The target is the pyrroloquinoline quinone biosynthesis peptide chaperone PqqD from Acidobacteriota; the binder is a nanobody.

Target sequence, possibly one domain of the protein: MVRARVAELTDASVPKFAAGCRWGGPTEAPVVLFPEGAIRVEGTGRVILELCDGHFSLAEIVQKLETQFILAPKGKISADVRTFLEQLHAKRIVDY

Starting nanobody, numbered sequentially like the target: EVQLVESGGGLVQAGGSLRLSCVASGIDVETRMLAWYRQPPGNERDWVATISRFFTAYADSVKGRFTVSRDNAKNTLYLQMNSLEPEDTATYYCWDERSRIWGQGTLVTVSS

This is the structural model for those sequences.
């Protein structure tokens, strides 16, 4: 079956948790629960996912993180956010 | 050419431990999203664990007992399996998400 539209990650994409995914686990060590199991995110992954609520574009998420992490090498935040969201999309944790 | 070679399988008693290895060539384990799957006798392959630069993930059936890790210098993915149960008996495969290449598998048999 050929799809007319493939979910590609672009600056205008608005990422959100996929159906069946939610925060869980202990308060000091939160995880994302999904139908098959649980994911523990490292470092800034938690901050990124807290912004994946359907209200911010990828561009806005990157801008917020660049404001927060001003010492990061140029372009690294954008590249890491894109790779992270693409990997979670492959696991069906994030839709965009 | 991507190759993944698993080893470390064997016969172990229930409650025991075993560490599996997956030596990679043609890719860097440091930059890839890699996974362990297992195929119990007569069944389909089931996802076990995933590791990437950004996260680790575990199936509910192994959470708290299995730990996925990697050694970038040896270009090797590991699966530490503790508190083994007979239900863990399977052929274990490593998988590279990007290339969609499987290893050849290593058999783990857990006796009661």
């Amino acid at each position: 079956m050929v799809r007319a539209r493939v979910a590609e990650l672009t600056d205008a994409s608005v990422p959100k948790f996929a159906a069946g995914c939610r925060w869980g686990g202990p308060t000091e060590a939160p995880v994302v629960l999904f139908p098959e199991g649980a994911i523990r995110v490292e470092g800034t992954g938690r901050v990124i996912l807290e912004l994946c609520d359907g209200h911010f574009s990828l561009a806005e998420i990157v801008q917020k993180l660049e404001t927060q992490f001003i010492l990061a090498p140029k372009g690294k935040i954008s590249a890491d956010v894109r790779t992270f969201l693409e990997q979670l999309h492959a696991k069906r944790i994030v839709d965009y | 050419e991507v190759q993944l070679v698993e080893s470390g399988g064997g016969l172990v008693q229930a409650g025991g431990s075993l560490r599996l290895s997956c030596v990679a060539s043609g890719i860097d384990v440091e930059t890839r999203m890699l996974a362990w799957y297992r195929q119990p006798p007569g069944n389909e392959r089931d996802w076990v664990a995933t590791i990437s630069r950004f996260f680790t993930a575990y199936a509910d059936s192994v959470k708290g007992r299995f730990t996925v890790s990697r050694d970038n210098a040896k270009n090797t993915l590991y699966l530490q399996m503790n508190s083994l149960e007979p239900e863990d008996t399977a052929t274990y495969y490593c998988w590279d998400e990007r290339s969609r290449i499987w290893g050849q598998g290593t058999l783990v048999t857990v006796s009661s």

Every structure and every binding outcome described here is computed, not measured.

Trial 1 combines R53→N, F54→Y and A57→V, all in the binder's second loop, CDR2. In the starting design, which is the first reference, R53 forms a salt bridge with the target's D80, though it also sits near the like-charged K76. F54 packs against target residues D80, T83, F84 and Q87, and its backbone pairs with that of E42. A57 packs on the target's I39. The combination is expected to hurt binding badly, and the reference stays. The model no longer places the nanobody with confidence, so there are no new contacts to read. One likely factor is that asparagine, being uncharged, cannot replace arginine's salt bridge, but the three substitutions are not separated.

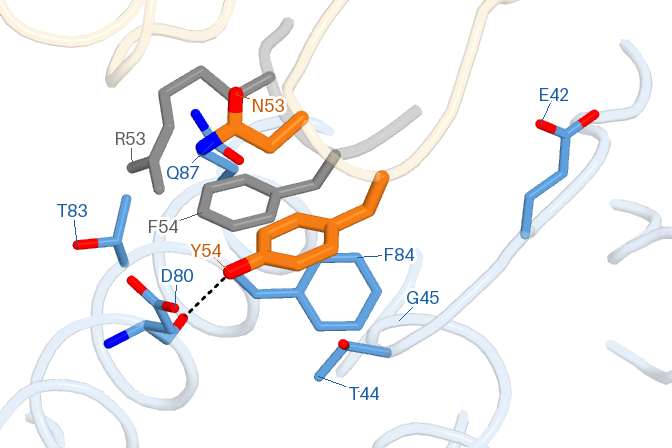
Close-up of R53→N and F54→Y, with the old side chains gray, the new ones orange and the target's residues, among them E42, D80, F84 and Q87, blue. Each close-up shows one of several predicted models, with close polar atoms joined by dashes; the discussion ignores those that don't recur across predictions.

Trial 2 pairs M33→N, in CDR1, with F54→R. In the reference, M33 packs on the target's Q87 and K91, while F54 fills its place beside D80, T83, F84 and Q87. By the model, this version is far less likely to bind, and the reference is unchanged. No reliable placement emerges. Both substitutions trade a hydrophobic side chain for a polar or charged one, which probably costs packing; how much each contributes is unknown.

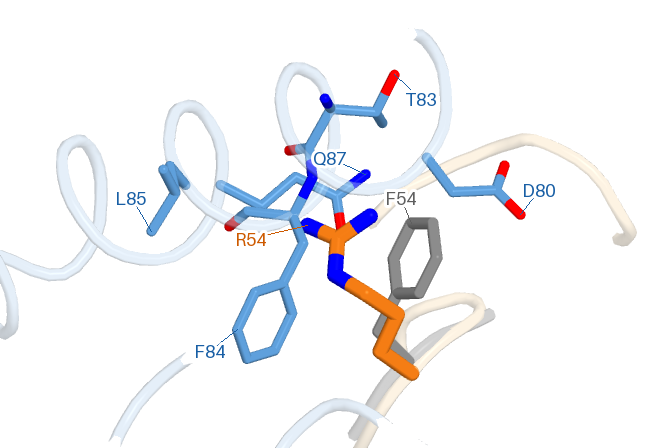
Close-up of F54→R, laid onto the earlier design's pose, with target residues D80, T83, F84, L85 and Q87.

Trial 3 makes one substitution, F55→M. The binder's F55 packs on the target's I39, V41, Q87 and L88, a largely hydrophobic patch. The modelled interaction gets much weaker, and the reference holds. The complex loses its well-defined arrangement. Because nothing else changes, the loss belongs to this position: methionine is hydrophobic too, so what is missing may be the flat aromatic ring.

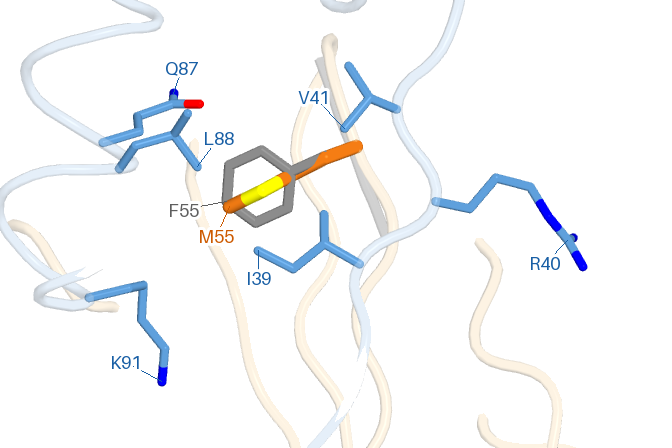
Close-up of F55→M, with target residues I39, V41, Q87, L88 and K91 among those drawn.

Trial 4 brings together D28→T, F54→W and T56→I. D28, in CDR1, has no steady contact with the target. F54 has the packing and backbone pairing already described, and T56 pairs through its backbone with the target's R40. The modelled interface deteriorates, though less drastically than in the trials before, and the reference is kept. Here the pose survives: W54 keeps all of F54's listed contacts, I56 keeps the backbone pairing and adds packing on E42, and T28 still touches nothing steadily. The contacts do not explain the decline.

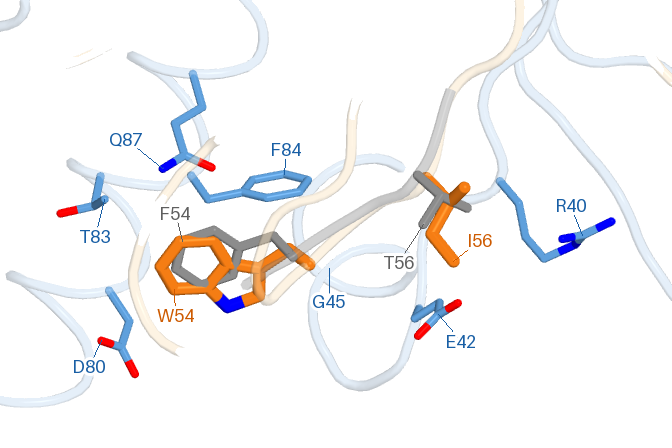
Close-up of F54→W and T56→I, with target residues R40, E42, D80, F84 and Q87 among those drawn.

Trial 5 joins M33→Q, R53→Y and F55→V. The old residues are the methionine on the target's Q87 and K91, the arginine bridged to D80, and the phenylalanine on I39, V41, Q87 and L88. The set is expected to hurt severely, so the reference remains in place. The model finds no dependable pose. Valine is smaller than phenylalanine and has no ring, which probably leaves the hydrophobic patch poorly covered, although the other two substitutions may matter as much.

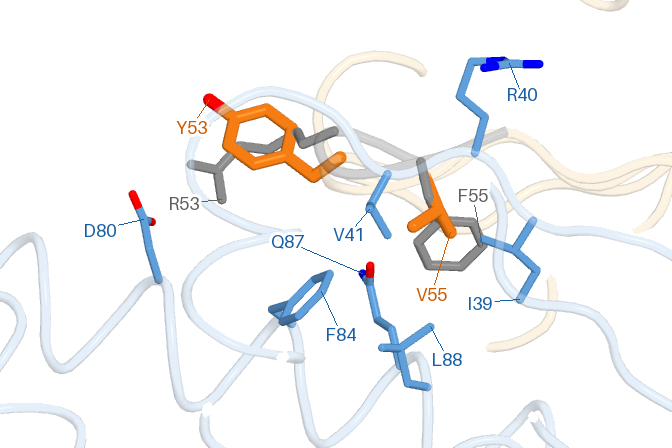
Close-up of R53→Y and F55→V, laid onto the earlier design's pose, with target residues I39, V41, D80, Q87 and L88 among those drawn.

Trial 6 tests R53→L, F54→N and E97→D together. R53 and F54 have the same roles as before; E97, in CDR3, makes only slight contact with the target's A90. The modelled interface deteriorates sharply, and the reference carries on. Again the nanobody has no trustworthy position on the target. Leucine removes the positive charge facing D80 and asparagine removes an aromatic ring, so either could plausibly be costly. The trial cannot say which is, or whether E97→D matters.

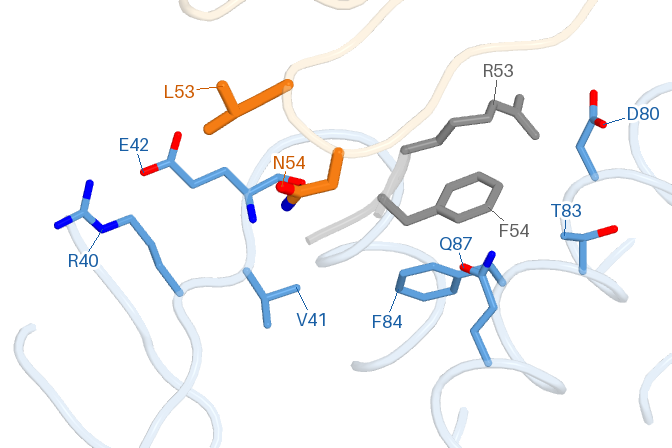
Close-up of R53→L and F54→N, with target residues E42, D80, T83, F84 and Q87 among those drawn.

Trial 7 combines R53→Y, F54→S and A57→D. The first two positions face the target's D80 and the F84 region; A57 rests against I39. By the model, the result is far less likely to bind, and the reference does not move. The interface cannot be resolved with confidence. Serine is small and polar where F54 is large and hydrophobic, and aspartate sets a negative charge where A57 met an isoleucine. Both look unfavorable, but their effects are entangled.

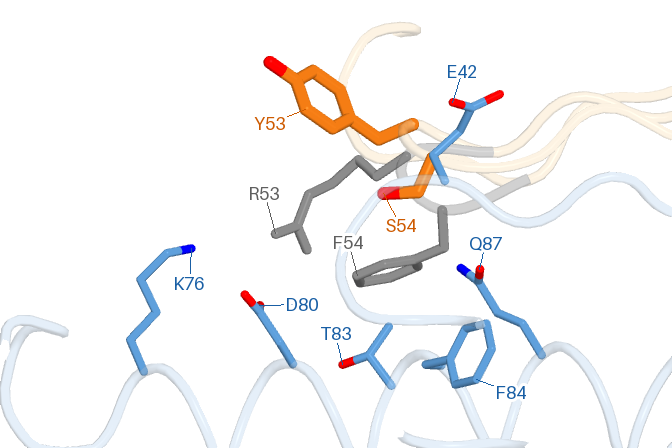
Close-up of R53→Y and F54→S, laid onto the earlier design's pose, with target residues E42, K76, D80, F84 and Q87 among those drawn.

Trial 8 changes only S52→Y. S52, in CDR2, hydrogen-bonds to the target's Q87. The substitution is predicted to hurt greatly, and the reference stands. The model loses its confident arrangement of the two proteins. With a single change the effect can be assigned to position 52, where tyrosine's bulk is the likeliest problem.

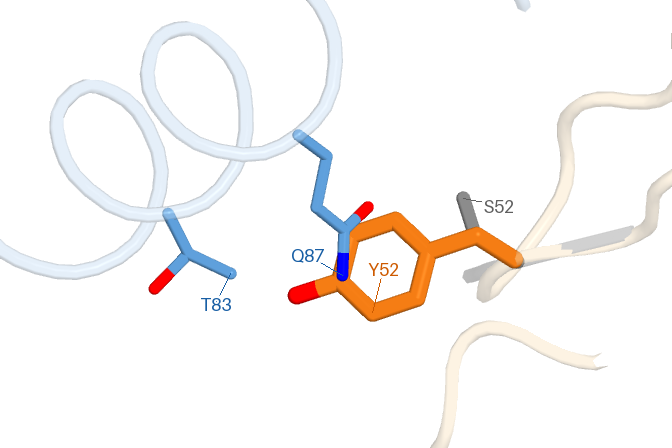
Close-up of S52→Y, laid onto the earlier design's pose, with target residues T83 and Q87.

Trial 9 replaces neighboring aromatics, F54→S and F55→V. In the reference, F54 packs around the target's D80, T83, F84 and Q87, while F55 covers I39, V41, Q87 and L88. The modelled interaction becomes far weaker, leaving the reference as it was. No firm pose is left to compare. Two large rings give way to two smaller side chains, so a loss of packing is the natural inference.

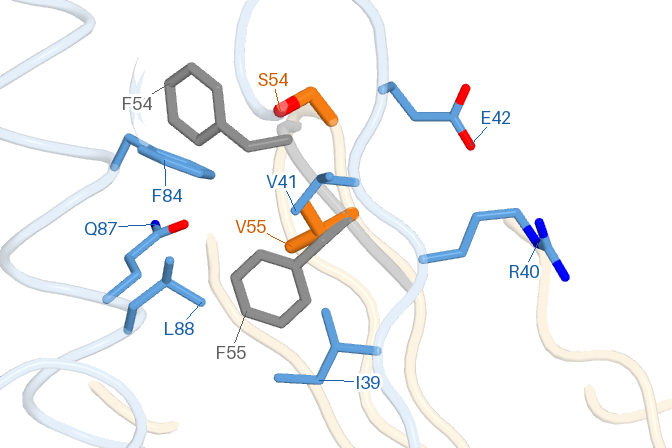
Close-up of F54→S and F55→V, laid onto the earlier design's pose, with target residues I39, V41, E42, F84, Q87 and L88 among those drawn.

Trial 10 changes only S52→G, at the position that hydrogen-bonds to the target's Q87. The modelled interface improves, and S52→G is carried into the new reference. G52 itself now makes only slight contact with Q87, and the old hydrogen bond is gone. In its place, the backbones of the binder's T31 and R53 each hydrogen-bond to Q87. R53 also packs on T83, a contact that F54 gives up. Glycine has no side chain, which may let the neighboring binder residues settle more favorably around Q87.

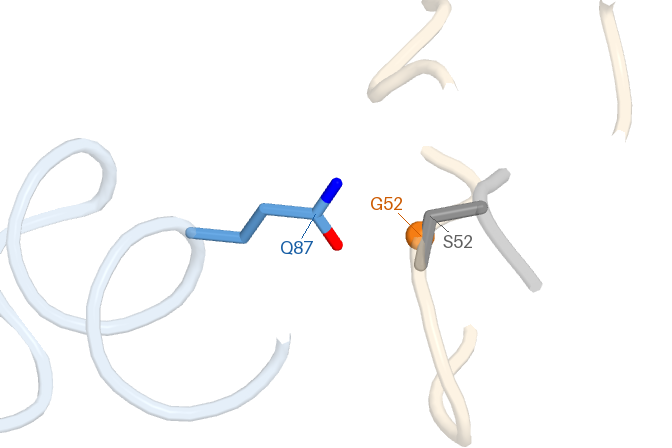
Close-up of S52→G, with target residue Q87.

Trial 11 adds Y58→R and A59→S. Y58 pairs through its backbone with the target's A38, and A59 lightly touches E36 and G37. The new version is more likely to bind, by the model, and both substitutions join the reference. R58 keeps the backbone pairing, while S59 touches only E36, and lightly. Elsewhere, the binder's W47 stops packing on K91 and A57 stops packing on I39. The listed contacts therefore shrink even as the prediction improves; they do not explain the gain, nor show which substitution brings it.

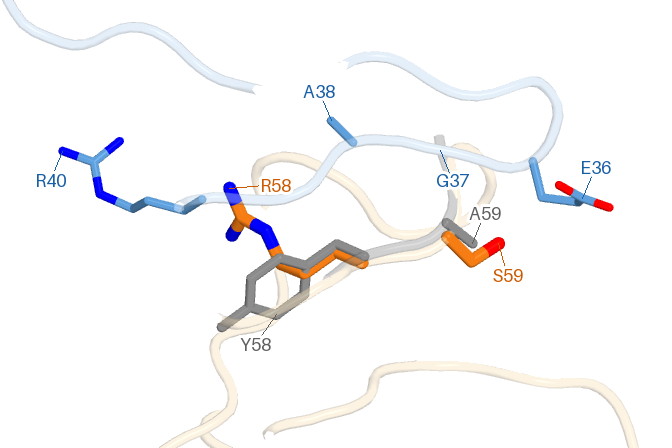
Close-up of Y58→R and A59→S, with target residues E36, G37, A38 and R40.

Trial 12 puts M33→H, F54→T and F55→L into this updated reference. M33 still packs on the target's Q87 and K91. F54 now lies against T44, G45, I48, D80 and F84, with its backbone still paired to E42, and F55 packs on I39, F84, Q87 and L88. The combination is expected to hurt heavily, and the reference is retained. The predicted complex loses its definition. Threonine and leucine both lack an aromatic ring, a plausible weakness in this hydrophobic region, but histidine's share cannot be separated out.

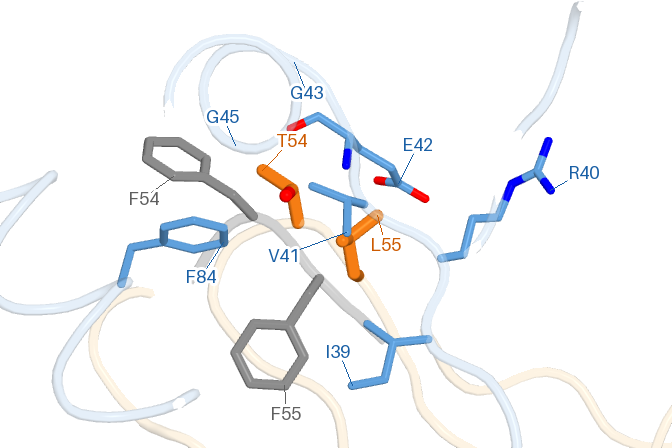
Close-up of F54→T and F55→L, laid onto the earlier design's pose, with target residues I39, V41, E42, G45 and F84 among those drawn.

Trial 13 pairs R32→S, in CDR1, with F54→I. R32 makes slight contact with the target's Q87, and F54 occupies the same pocket of contacts as in the previous trial. The modelled interaction gets weaker, and the reference is not replaced. This time the nanobody adopts a different pose. I54 packs on the target's W23, P30, R46 and E50, with a backbone hydrogen bond to E50, while S32 has no steady contact. Isoleucine is hydrophobic but lacks phenylalanine's ring, which may make the original placement harder to hold; the paired change leaves this uncertain.

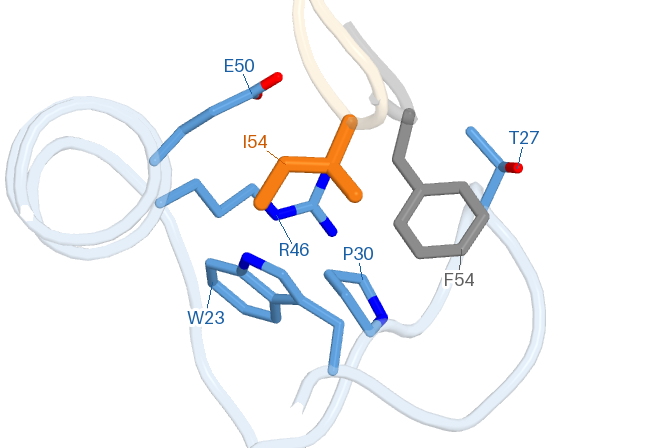
Close-up of F54→I, with the old binder laid onto the new pose and target residues W23, T27, P30, R46 and E50.

Trial 14 combines T50→N, F55→W and S59→R. T50 only brushes the target's K91, F55 packs on I39, F84, Q87 and L88, and S59 lightly touches E36. The set is expected to help, and all three substitutions enter the reference. N50 now packs on K91 and hydrogen-bonds to it. W55 keeps F55's packing, extends it to K91 and gains a hydrogen bond to Q87. R59 makes light contact with E36 and G37. The binder's W47 and A57 regain K91 and I39 respectively, while F54 loses I48. Tryptophan's larger aromatic surface probably contributes, but the gain belongs to the three together.

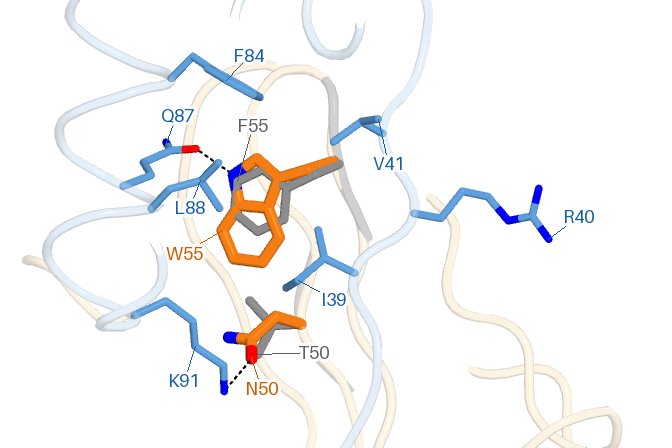
Close-up of T50→N and F55→W, with target residues I39, F84, Q87, L88 and K91 among those drawn.

Trial 15 makes a single substitution, R32→L, at a residue that only grazes the target's Q87. The modelled interface deteriorates, and the reference persists. L32 still touches Q87 lightly, but the binder's W55 no longer packs on K91. That lost contact may be part of the cost, though the contacts give no clear reason why leucine at position 32 should cause it.

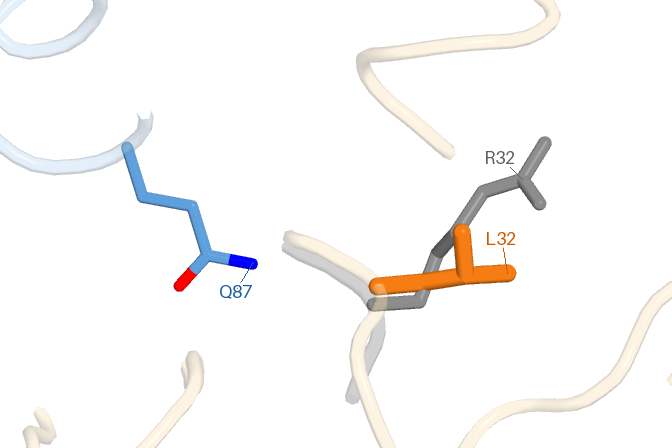
Close-up of R32→L, with target residue Q87.

Trial 16 applies N50→D, G52→S and R59→W. N50 hydrogen-bonds to and packs on the target's K91, G52 lies lightly against Q87, and R59 lightly meets E36 and G37. By the model, binding becomes far less likely, and the reference is preserved. The complex can no longer be placed reliably. Aspartate's negative charge might have been expected to suit K91, so charge alone offers no explanation, and the trial does not reveal which substitution does the damage.

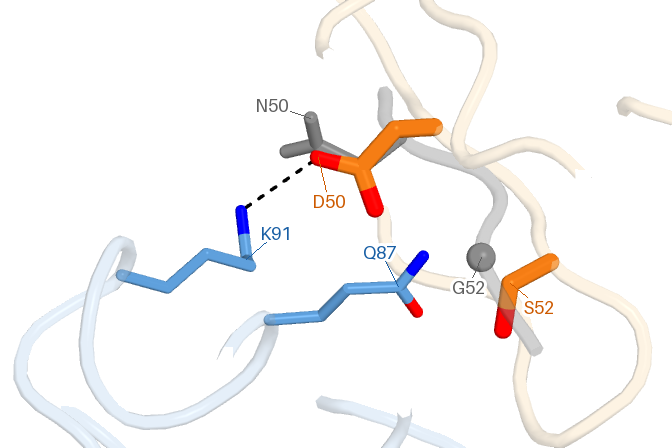
Close-up of N50→D and G52→S, with target residues Q87 and K91.

Trial 17 changes T31→S alone. T31 hydrogen-bonds to the target's Q87 through its backbone. The predicted strength is essentially unchanged, so the reference is not updated. S31 makes the same backbone hydrogen bond. That fits the chemistry: the two side chains are similar, and the contact does not depend on either.

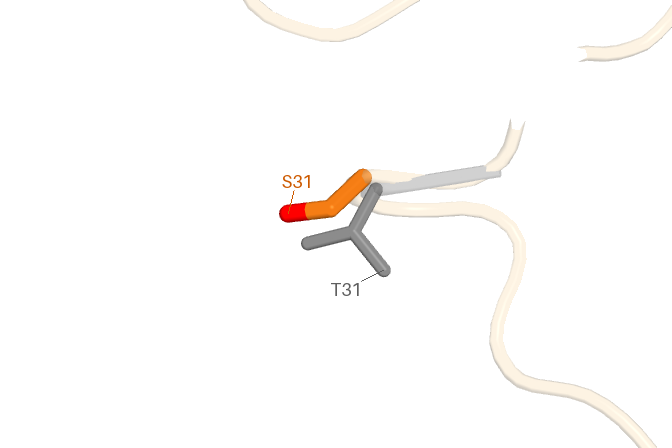
Close-up of T31→S, with no target residue close enough to be drawn.

Trial 18 pairs F54→V with T56→W. F54 packs on the target's T44, G45, D80 and F84 and pairs through its backbone with E42; T56 pairs the same way with R40. The modelled interaction weakens drastically, and the reference is unaltered. No confident placement remains. Valine fills less space than phenylalanine and has no ring, so lost packing is a reasonable suspicion, though the much larger tryptophan at position 56 could also be disruptive.

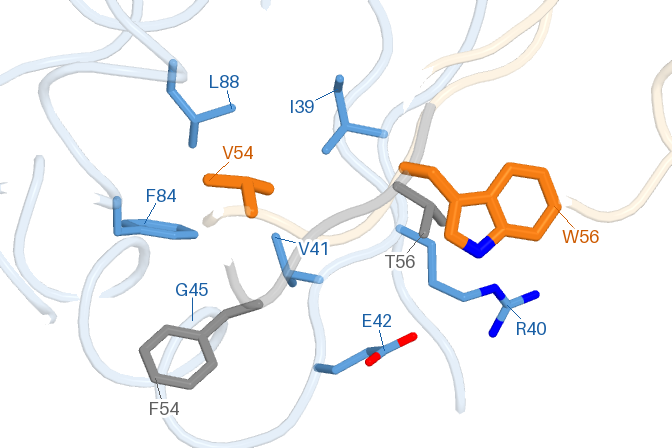
Close-up of F54→V and T56→W, laid onto the earlier design's pose, with target residues I39, R40, E42, G45 and F84 among those drawn.

The best design overall is the one from trial 14. It differs from the start by T50→N, S52→G, F55→W, Y58→R and A59→R, and its predicted binding is far better than the starting design's.

Final nanobody: EVQLVESGGGLVQAGGSLRLSCVASGIDVETRMLAWYRQPPGNERDWVANIGRFWTARRDSVKGRFTVSRDNAKNTLYLQMNSLEPEDTATYYCWDERSRIWGQGTLVTVSS

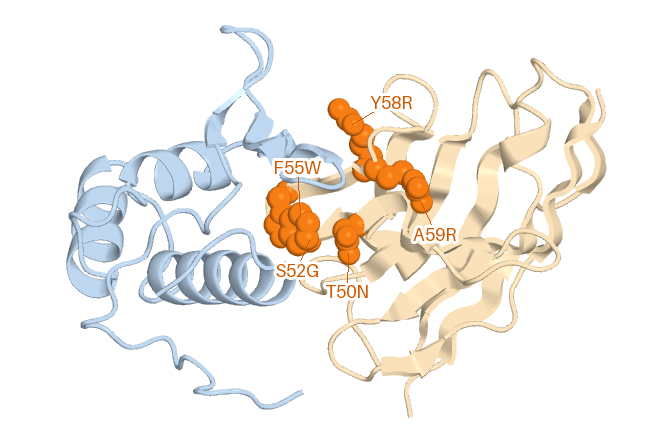
The whole final complex, with the target pale blue, the binder pale orange and the side chains that differ from the start shown as orange spheres.

What this target wants, as far as the predictions show, is a CDR2 with large aromatics at its tip and very little bulk just before them. Position 55 faces the target's I39, F84, Q87 and L88, and the predictions favor an aromatic there. Methionine alone is very costly, valine and leucine appear only in failing combinations, and tryptophan belongs to a successful one. Position 54 favors phenylalanine: every replacement tried, whether polar, charged, aliphatic or another aromatic, sits in a losing design, though never alone. Position 52 favors glycine. It improves on serine by itself, whereas tyrosine by itself is badly unfavorable.

Charge and polarity matter around these rings. Arginine at 53 can pair with the target's D80, and no design that replaces it does well, but other substitutions always accompany the change. Asparagine at 50 reaches K91 in a successful combination; aspartate there appears only in a failing one. Arginine at 32 is worth keeping, since leucine alone weakens the prediction, even though its contact is slight. Methionine at 33 packs on Q87 and K91, and its polar replacements all occur in failing combinations.

Other positions work largely through the backbone. Residues 54, 56, 58 and 60 pair with the target's E42, R40, A38 and E36, so the predictions favor preserving the shape of this stretch. Position 58 accepts arginine with its pairing intact, and position 31 tolerates serine in place of threonine. At 57, small alanine fits against I39; valine and aspartate are each found only in losing sets. W47 packs on F34, E36 and K91 and, like D60, is never varied, so its importance is inferred from contacts alone.

The main things to avoid, then, are losing the aromatic at 55, adding bulk at 52 and disturbing F54. Single substitutions support the first two most firmly; the advice on 54, 53, 33 and 57 rests on combinations and deserves more caution.